# Designing a minibinder for flavodoxin, mutation by mutation

The target is flavodoxin: MSIAVIYGSSMGNTEGAANIIAQKLGISDVLNIADINAEKINSYDKLICGTSTWGSGDFQDDWDGFDFSALNLSGKTVAVFGMGDSESYSDTYCSAMGKLAQALKAAGANLVGAVSTGGYTFESSEAVEGDKFVGLALDNDNHEDLTESRIDAWLEQIKPHFS

The starting binder is: MEIEVTQEVNEKRNPPPIDIFVTVKSEDEEELAKAKKKFKELFIKLEKVKILGAFAKEPGIQTYFFRIRDPKLVKLAREEIEKVIKSL

Structure prediction before any mutation:
């Protein structure tokens, strides 16, 4: 069983979260989306994918340039995480994670790891369906002190899918 | 409060963008909070011309990152950054 953690990151916040997740799950393949293509991603059985949100809800730059039409994720378990600014961009908080989840689902992915919006303060997000984020929402800009505990709780939730 | 601006061409991307880093160092949390507010406002302004911004922090250090894909906009970005610096 092959698993990769894949991230798009400009300032290292999303990369840092990706490395923590990989370390705690014992995953050796931590890949920058800027360095790989769809063929590489299609070679994995399961994925954990992360992105930051830029401004008005857009993907991090390297995800934005990626050709999702070449992905084939049918039958594959995928979890997503996102880095956002819940105060300055409270109406698009982690919306890029929502866009990433939709693109991966369109490629056939079985998404897991939805997280309750309880304990979060923000106005709106494209990553929210009902009362849950589609994945793990993080905020190193305003709530970095919560990042480790949020990752820990999430990993206990998703571990059965990735062991 | 110390502020350093560095600029580089990011050869790892194609086409290579121009990346500007603004590093703000202070022991005064109020100075850091003012800088964060001003640079976050600048991110919103420059996003309108497709200059992408990001932020990272360490204890006493904040880094504001600007990625410029159109080299004609480097002068604008530097002028706007300098205006923020002068307002601090």
């Amino acid at each position: 069983m092959s698993i990769a953690v894949i991230y798009g990151s400009s300032m290292g916040n999303t990369e840092g979260a990706a490395n923590i997740i990989a370390q705690k799950l014992g995953i050796s393949d931590v890949l920058n989306i800027a360095d790989i293509n769809a063929e590489k991603i299609n070679s994995y059985d399961k994925l954990i994918c992360g992105t930051s949100t830029w401004g008005s809800g857009d993907f991090q730059d390297d995800w934005d340039g990626f050709d999702f039409s070449a992905l084939n994720l049918s039958g594959k378990t995928v979890a997503v995480f996102g880095m956002g600014d819940s105060e300055s961009y409270s109406d698009t908080y982690c919306s890029a994670m929502g866009k990433l989840a939709q693109a991966l689902k369109a490629a056939g992915a079985n998404l897991v790891g939805a997280v309750s919006t309880g304990g979060y303060t923000f106005e709106s997000s494209e990553a929210v369906e009902g009362d849950k984020f589609v994945g793990l929402a993080l905020d190193n800009d305003n709530h970095e002190d919560l990042t480790e505990s949020r990752i820990d709780a999430w990993l206990e939730q998703i571990k059965p899918h990735f062991s | 409060m110390e502020i350093e601006v560095t600029q580089e061409v990011n050869e790892k991307r194609n086409p290579p963008p121009i990346d500007i880093f603004v590093t703000v160092k202070s022991e005064d949390e109020e100075e850091l909070a003012k800088a964060k507010k001003k640079f976050k406002e600048l991110f919103i302004k420059l996003e309108k011309v497709k200059i992408l911004g990001a932020f990272a922090k360490e204890p006493g250090i904040q880094t504001y990152f600007f990625r410029i894909r159109d080299p004609k906009l480097v002068k604008l970005a530097r002028e706007e950054i300098e205006k923020v610096i002068k307002s601090l």

Every verdict on binding here comes from scoring the interface of a predicted structure, so both structures and outcomes are computed, not measured.

## p.Glu47Pro

What happens when proline replaces Glu47 in the binder's first helix? Predicted affinity is lower. Glu47 rests against target Gly55 and Ser56 and hydrogen-bonds to Ser56, although it lies near the like-charged Asp58. The candidate cannot be placed reliably, but proline would forfeit the side chain's hydrogen bonding and may distort the helix.

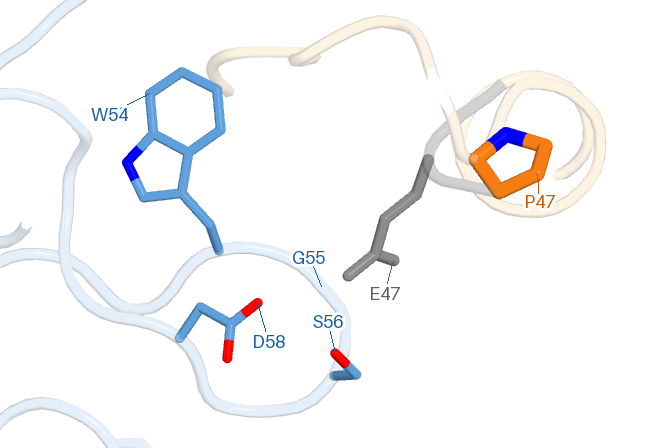
The p.Glu47Pro candidate overlaid on the parent's pose near target Gly55, Ser56 and Asp58, with the old side chain gray, the new one orange and target residues blue. Throughout, dashed lines are the polar contacts of just the one model drawn; only those that persist from model to model count as bonds in the text.

## p.Leu52Pro

How does proline fare in place of Leu52, in binder strand 3? Predicted affinity is essentially unchanged, and the parent sequence stays. Both leucine and proline touch target Trp54, so the nonpolar proline ring seems an adequate substitute for that contact.

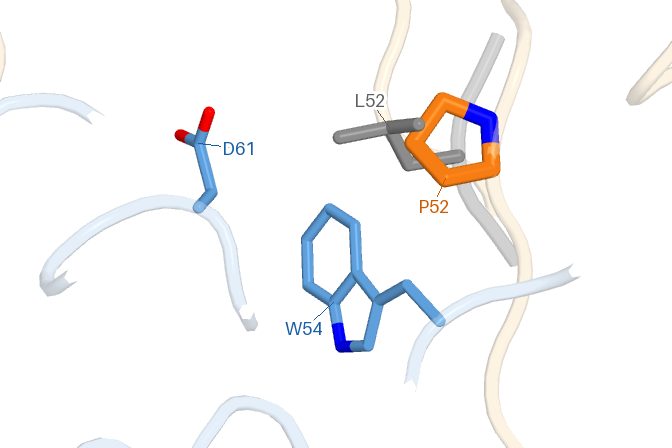
The p.Leu52Pro mutation beside target Trp54 and Asp61.

## p.Thr63Ile

Does isoleucine suit the place of Thr63 in binder strand 4? The mutation is expected to reduce affinity. Thr63 sits against target Met11, and the candidate has no dependable pose. Isoleucine would ordinarily pair well with methionine, but its extra bulk may not fit here.

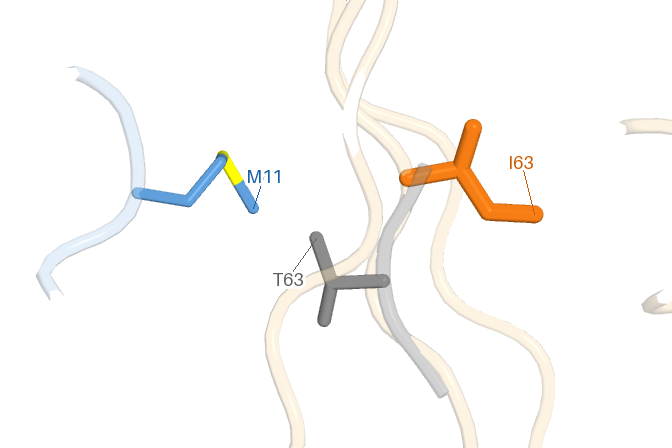
The p.Thr63Ile candidate superimposed on the parent's pose beside target Met11.

## p.Ala56Leu and p.Phe65Val

What if binder Ala56 in strand 3 grows to leucine while Phe65 in strand 4 shrinks to valine? This candidate is predicted to bind more weakly. In the parent sequence both residues touch target Met11, and Phe65 also reaches Ser10 and Trp54. The new arrangement is uncertain. Crowding at 56 or lost aromatic surface at 65 could be responsible, and the two cannot be separated.

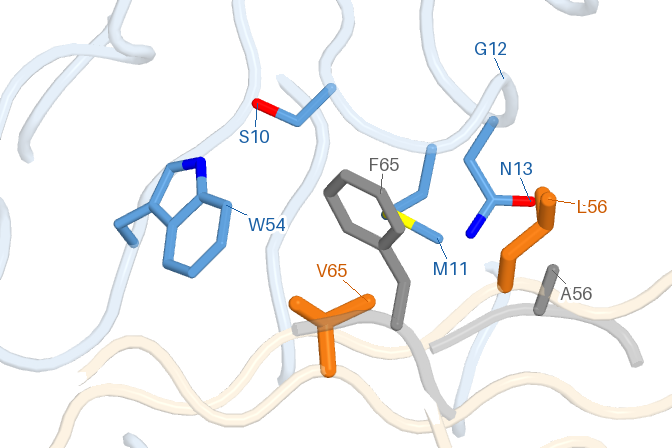
The p.Ala56Leu and p.Phe65Val mutations near target Ser10, Met11, Asn13 and Trp54.

## p.Arg69Lys

Does it matter whether binder loop position 69 holds arginine or lysine? The predicted effect is neutral, and the mutation is not kept. Either side chain forms a salt bridge with target Asp61, so the shape of the positive group appears unimportant.

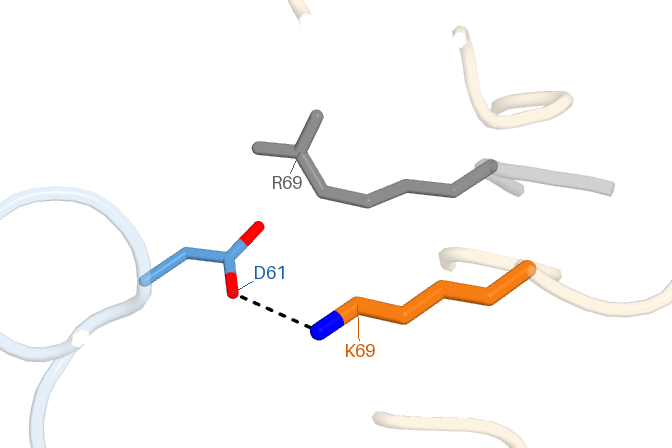
The p.Arg69Lys mutation next to target Asp61.

## p.Glu47Lys and p.Leu52Phe

What comes of pairing lysine at binder helix position 47 with phenylalanine at strand position 52? Predicted affinity is much higher, and this candidate becomes the parent sequence.

Lys47 gives up glutamate's contacts with target Gly55 and Ser56, instead lying against Tyr89 and forming a salt bridge with Asp91. The like-charge pairing with target Asp58 is gone too. Phe52 trades leucine's contact with target Trp54 for Gly55, Ser56 and Tyr89. A positive charge plausibly suits this acidic surface, and a broad ring suits a neighbouring tyrosine, but neither mutation can take the credit alone.

The pose also shifts. Binder Phe43 meets target Ser88, binder Arg13 exchanges a salt bridge with target Asp62 for one with Asp64, and binder Arg69 loses its bridge to Asp61.

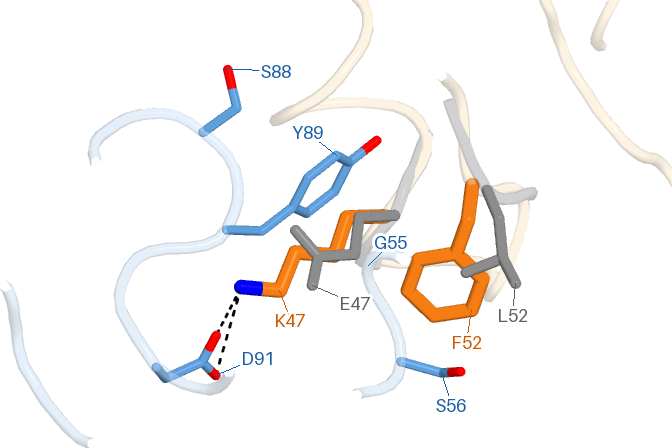
The p.Glu47Lys and p.Leu52Phe mutations, with the old binder overlaid on the new pose, near target Gly55, Ser56, Tyr89 and Asp91.

## p.Phe55His

How does histidine compare with Phe55 in binder strand 3? It is inferior by the score. The backbone hydrogen bond to target Asn13 survives, while packing against Asp141 gives way to a hydrogen bond. Binder Lys40 loses its salt bridge and packing with Asp141, bonding instead to target Ser88 and Asn142, and binder Ile44 leaves Ser88. The new polar contacts apparently do not repay this disturbance.

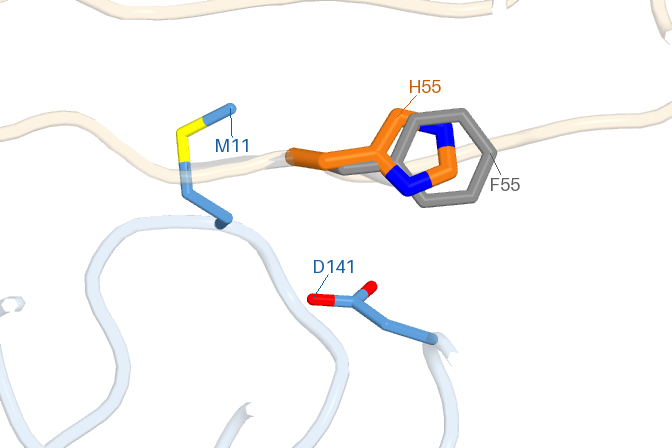
The p.Phe55His mutation with target Met11 and Asp141.

## p.Phe55Ile

What about isoleucine, nonpolar but branched, at the same position? Predicted affinity is far lower. Ile55 still touches target Asp141, but the backbone hydrogen bond to Asn13 disappears. Binder Lys40 again loses its packing with Asp141, as does Ile44 with Ser88. Hydrophobic character alone seems insufficient to replace the flat ring.

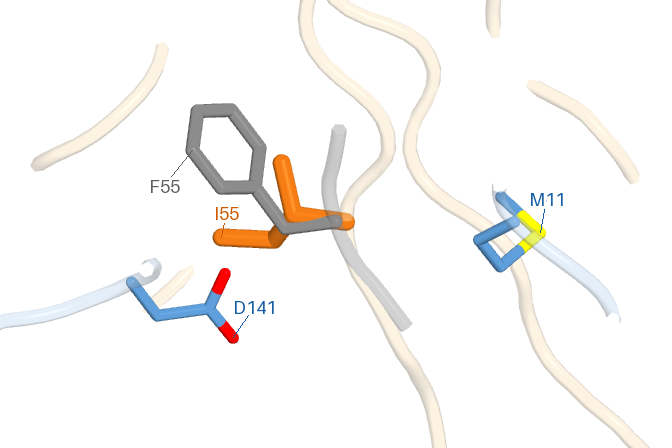
The p.Phe55Ile mutation with target Met11 and Asp141.

## p.Arg13Asn

What follows when binder loop residue Arg13 becomes a neutral asparagine? The candidate scores about level with the parent sequence, which is retained. Arg13 makes salt bridges with target Asp61 and Asp64 and a hydrogen bond to the Asp61 backbone, whereas Asn13 only grazes Asp61. The contacts do not explain why this loss costs so little.

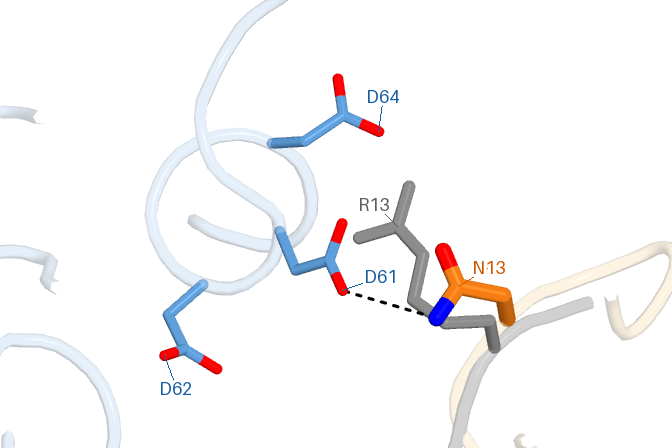
The p.Arg13Asn mutation near target Asp61, Asp62 and Asp64.

## p.Phe52Ile

How does the binder respond to isoleucine in place of Phe52? The predicted effect is negative. Phenylalanine spans target Gly55, Ser56 and Tyr89, while isoleucine meets Trp54 and Gly55. The ring's reach to Ser56 and Tyr89 is probably part of its value.

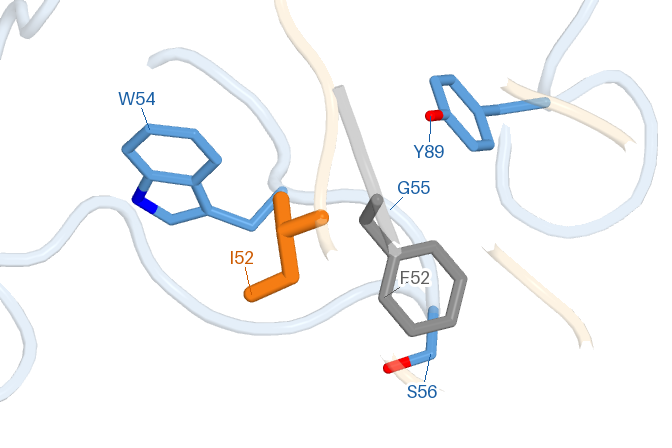
The p.Phe52Ile mutation among target Trp54, Gly55, Ser56 and Tyr89.

## p.Phe55Trp

Does a larger aromatic residue, tryptophan, suit binder position 55? It is expected to reduce affinity. Trp55 preserves the backbone bond to target Asn13 and the contact with Asp141, adding a hydrogen bond to the latter. However, binder Lys40 again loses its packing with Asp141, and binder Arg13 rearranges its salt bridges. The bigger ring may unsettle the surrounding interface.

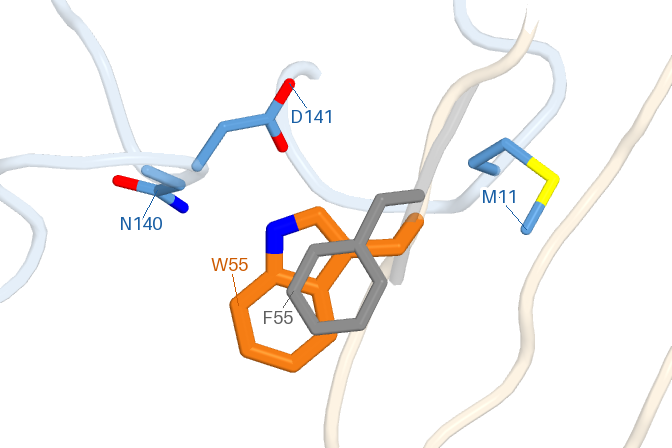
The p.Phe55Trp mutation with target Met11, Asn140 and Asp141.

## p.Arg13Asn and p.Phe52Pro

What do asparagine at binder position 13 and proline at 52 do together? Predicted affinity is lower. Asn13 hardly reaches target Asp61, and Pro52 touches Trp54 instead of Gly55, Ser56 and Tyr89. Since p.Arg13Asn alone is neutral, p.Phe52Pro is the likely cause. Proline can match leucine in the starting binder yet fall short of phenylalanine here, because an outcome depends on what is replaced.

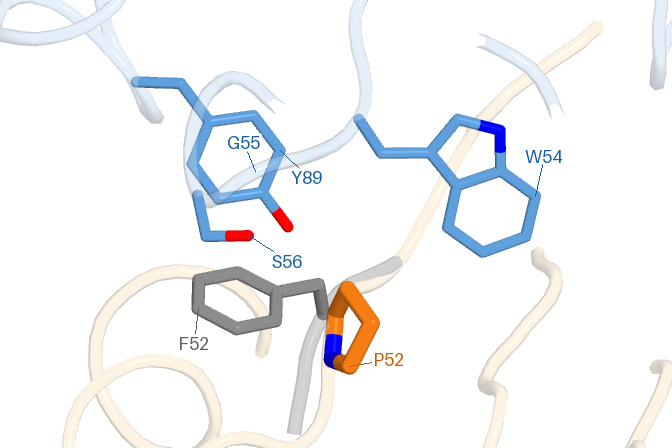
The p.Phe52Pro mutation among target Trp54, Gly55, Ser56 and Tyr89.

## p.Lys40Val

What is the effect of valine in place of Lys40 in the binder's first helix? The candidate is predicted to bind far more weakly. Lys40 forms salt bridges with target Asp85 and Asp141. No trustworthy pose emerges for valine, but a short, uncharged side chain can make neither bridge, which probably accounts for the drop.

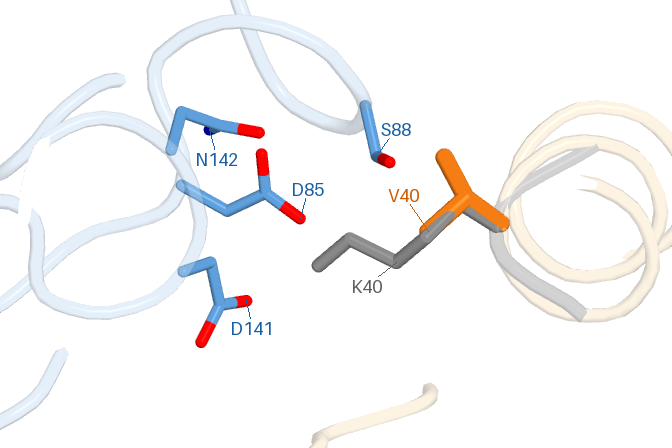
The p.Lys40Val candidate overlaid on the parent's pose near target Asp85, Ser88, Asp141 and Asn142.

## p.Lys57Gln

And what if Lys57 in binder strand 3 becomes glutamine? Predicted affinity is higher, and the mutation joins the parent sequence. A salt bridge with target Glu144 becomes a hydrogen bond. That exchange does not itself explain the gain, though a neutral amide may be cheaper to withdraw from water than a charged amine.

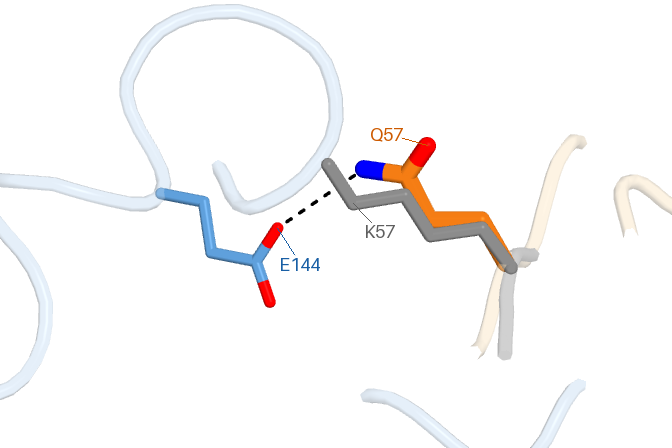
The p.Lys57Gln mutation beside target Glu144.

## p.Phe55Arg

How does a positively charged arginine fare in place of binder Phe55? The predicted effect is strongly negative. Arg55 keeps the backbone bond to target Asn13 and gains a salt bridge with Asp141, but binder Lys40 loses its own bridge and packing there. The two positive side chains may compete, and a new bridge from binder Arg69 to target Asp58 does not compensate. Every replacement tried at 55 loosens the packing of Lys40 against Asp141, suggesting that phenylalanine fits best alongside that lysine.

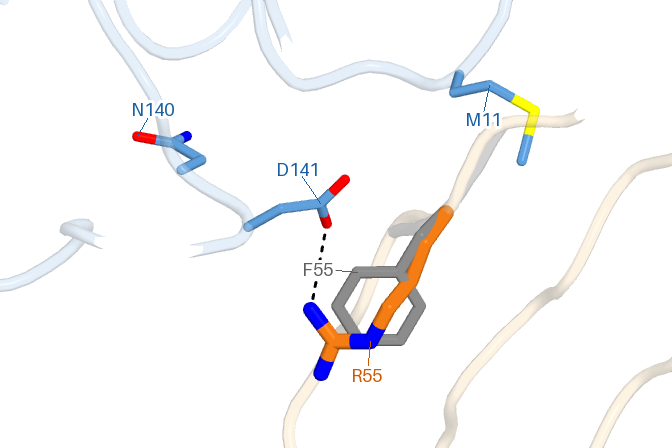
The p.Phe55Arg mutation with target Met11, Asn140 and Asp141.

## p.Ala54Gln

What happens when Ala54 in binder strand 3 lengthens to glutamine? The mutation is expected to enhance affinity and is carried forward. Alanine touches only target Met11, whereas glutamine also reaches Trp54. The benefit probably comes from covering more of this nonpolar patch, since no new hydrogen bond appears.

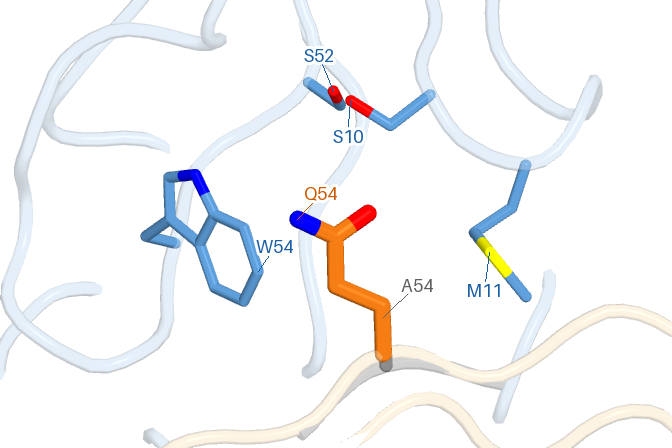
The p.Ala54Gln mutation near target Ser10, Met11, Ser52 and Trp54.

## The resulting binder

The best candidate combines p.Glu47Lys, p.Leu52Phe, p.Ala54Gln and p.Lys57Gln. It has a confidently modelled interface and is predicted to bind much more tightly than the starting binder.

Its sequence is: MEIEVTQEVNEKRNPPPIDIFVTVKSEDEEELAKAKKKFKELFIKLKKVKIFGQFAQEPGIQTYFFRIRDPKLVKLAREEIEKVIKSL

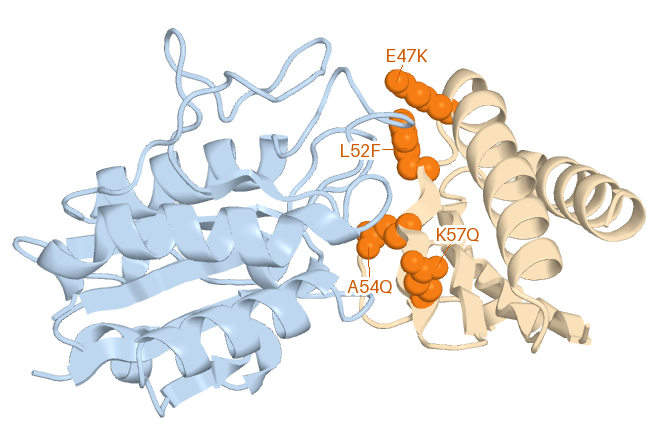
The whole final complex, with flavodoxin pale blue, the binder pale orange and side chains that differ from the start as orange spheres.

## What flavodoxin wants from a binder

Along the binder's first helix, the predictions favor long, positive side chains: Lys40 for target Asp85 and Asp141, and Lys47 for Asp91, although Lys47 is only introduced together with Phe52. Charge is not favored everywhere. Neutral Gln57 is preferred opposite target Glu144, and the salt bridges of binder Arg13 appear dispensable.

In strand 3, they favor Phe52 against target Gly55, Ser56 and Tyr89, and Phe55 against Asp141 with its backbone bonded to Asn13. Target Met11 and Trp54 are best covered by the binder's long Gln54 and aromatic Phe65, with compact Ala56 and Thr63 beside Met11.

The changes to avoid in the binder, by these predictions, are valine at 40, proline at 47, isoleucine or proline in place of Phe52, isoleucine at 63, and leucine at 56 combined with valine at 65. Phe55 is best left alone, even when a replacement offers an extra hydrogen bond or salt bridge.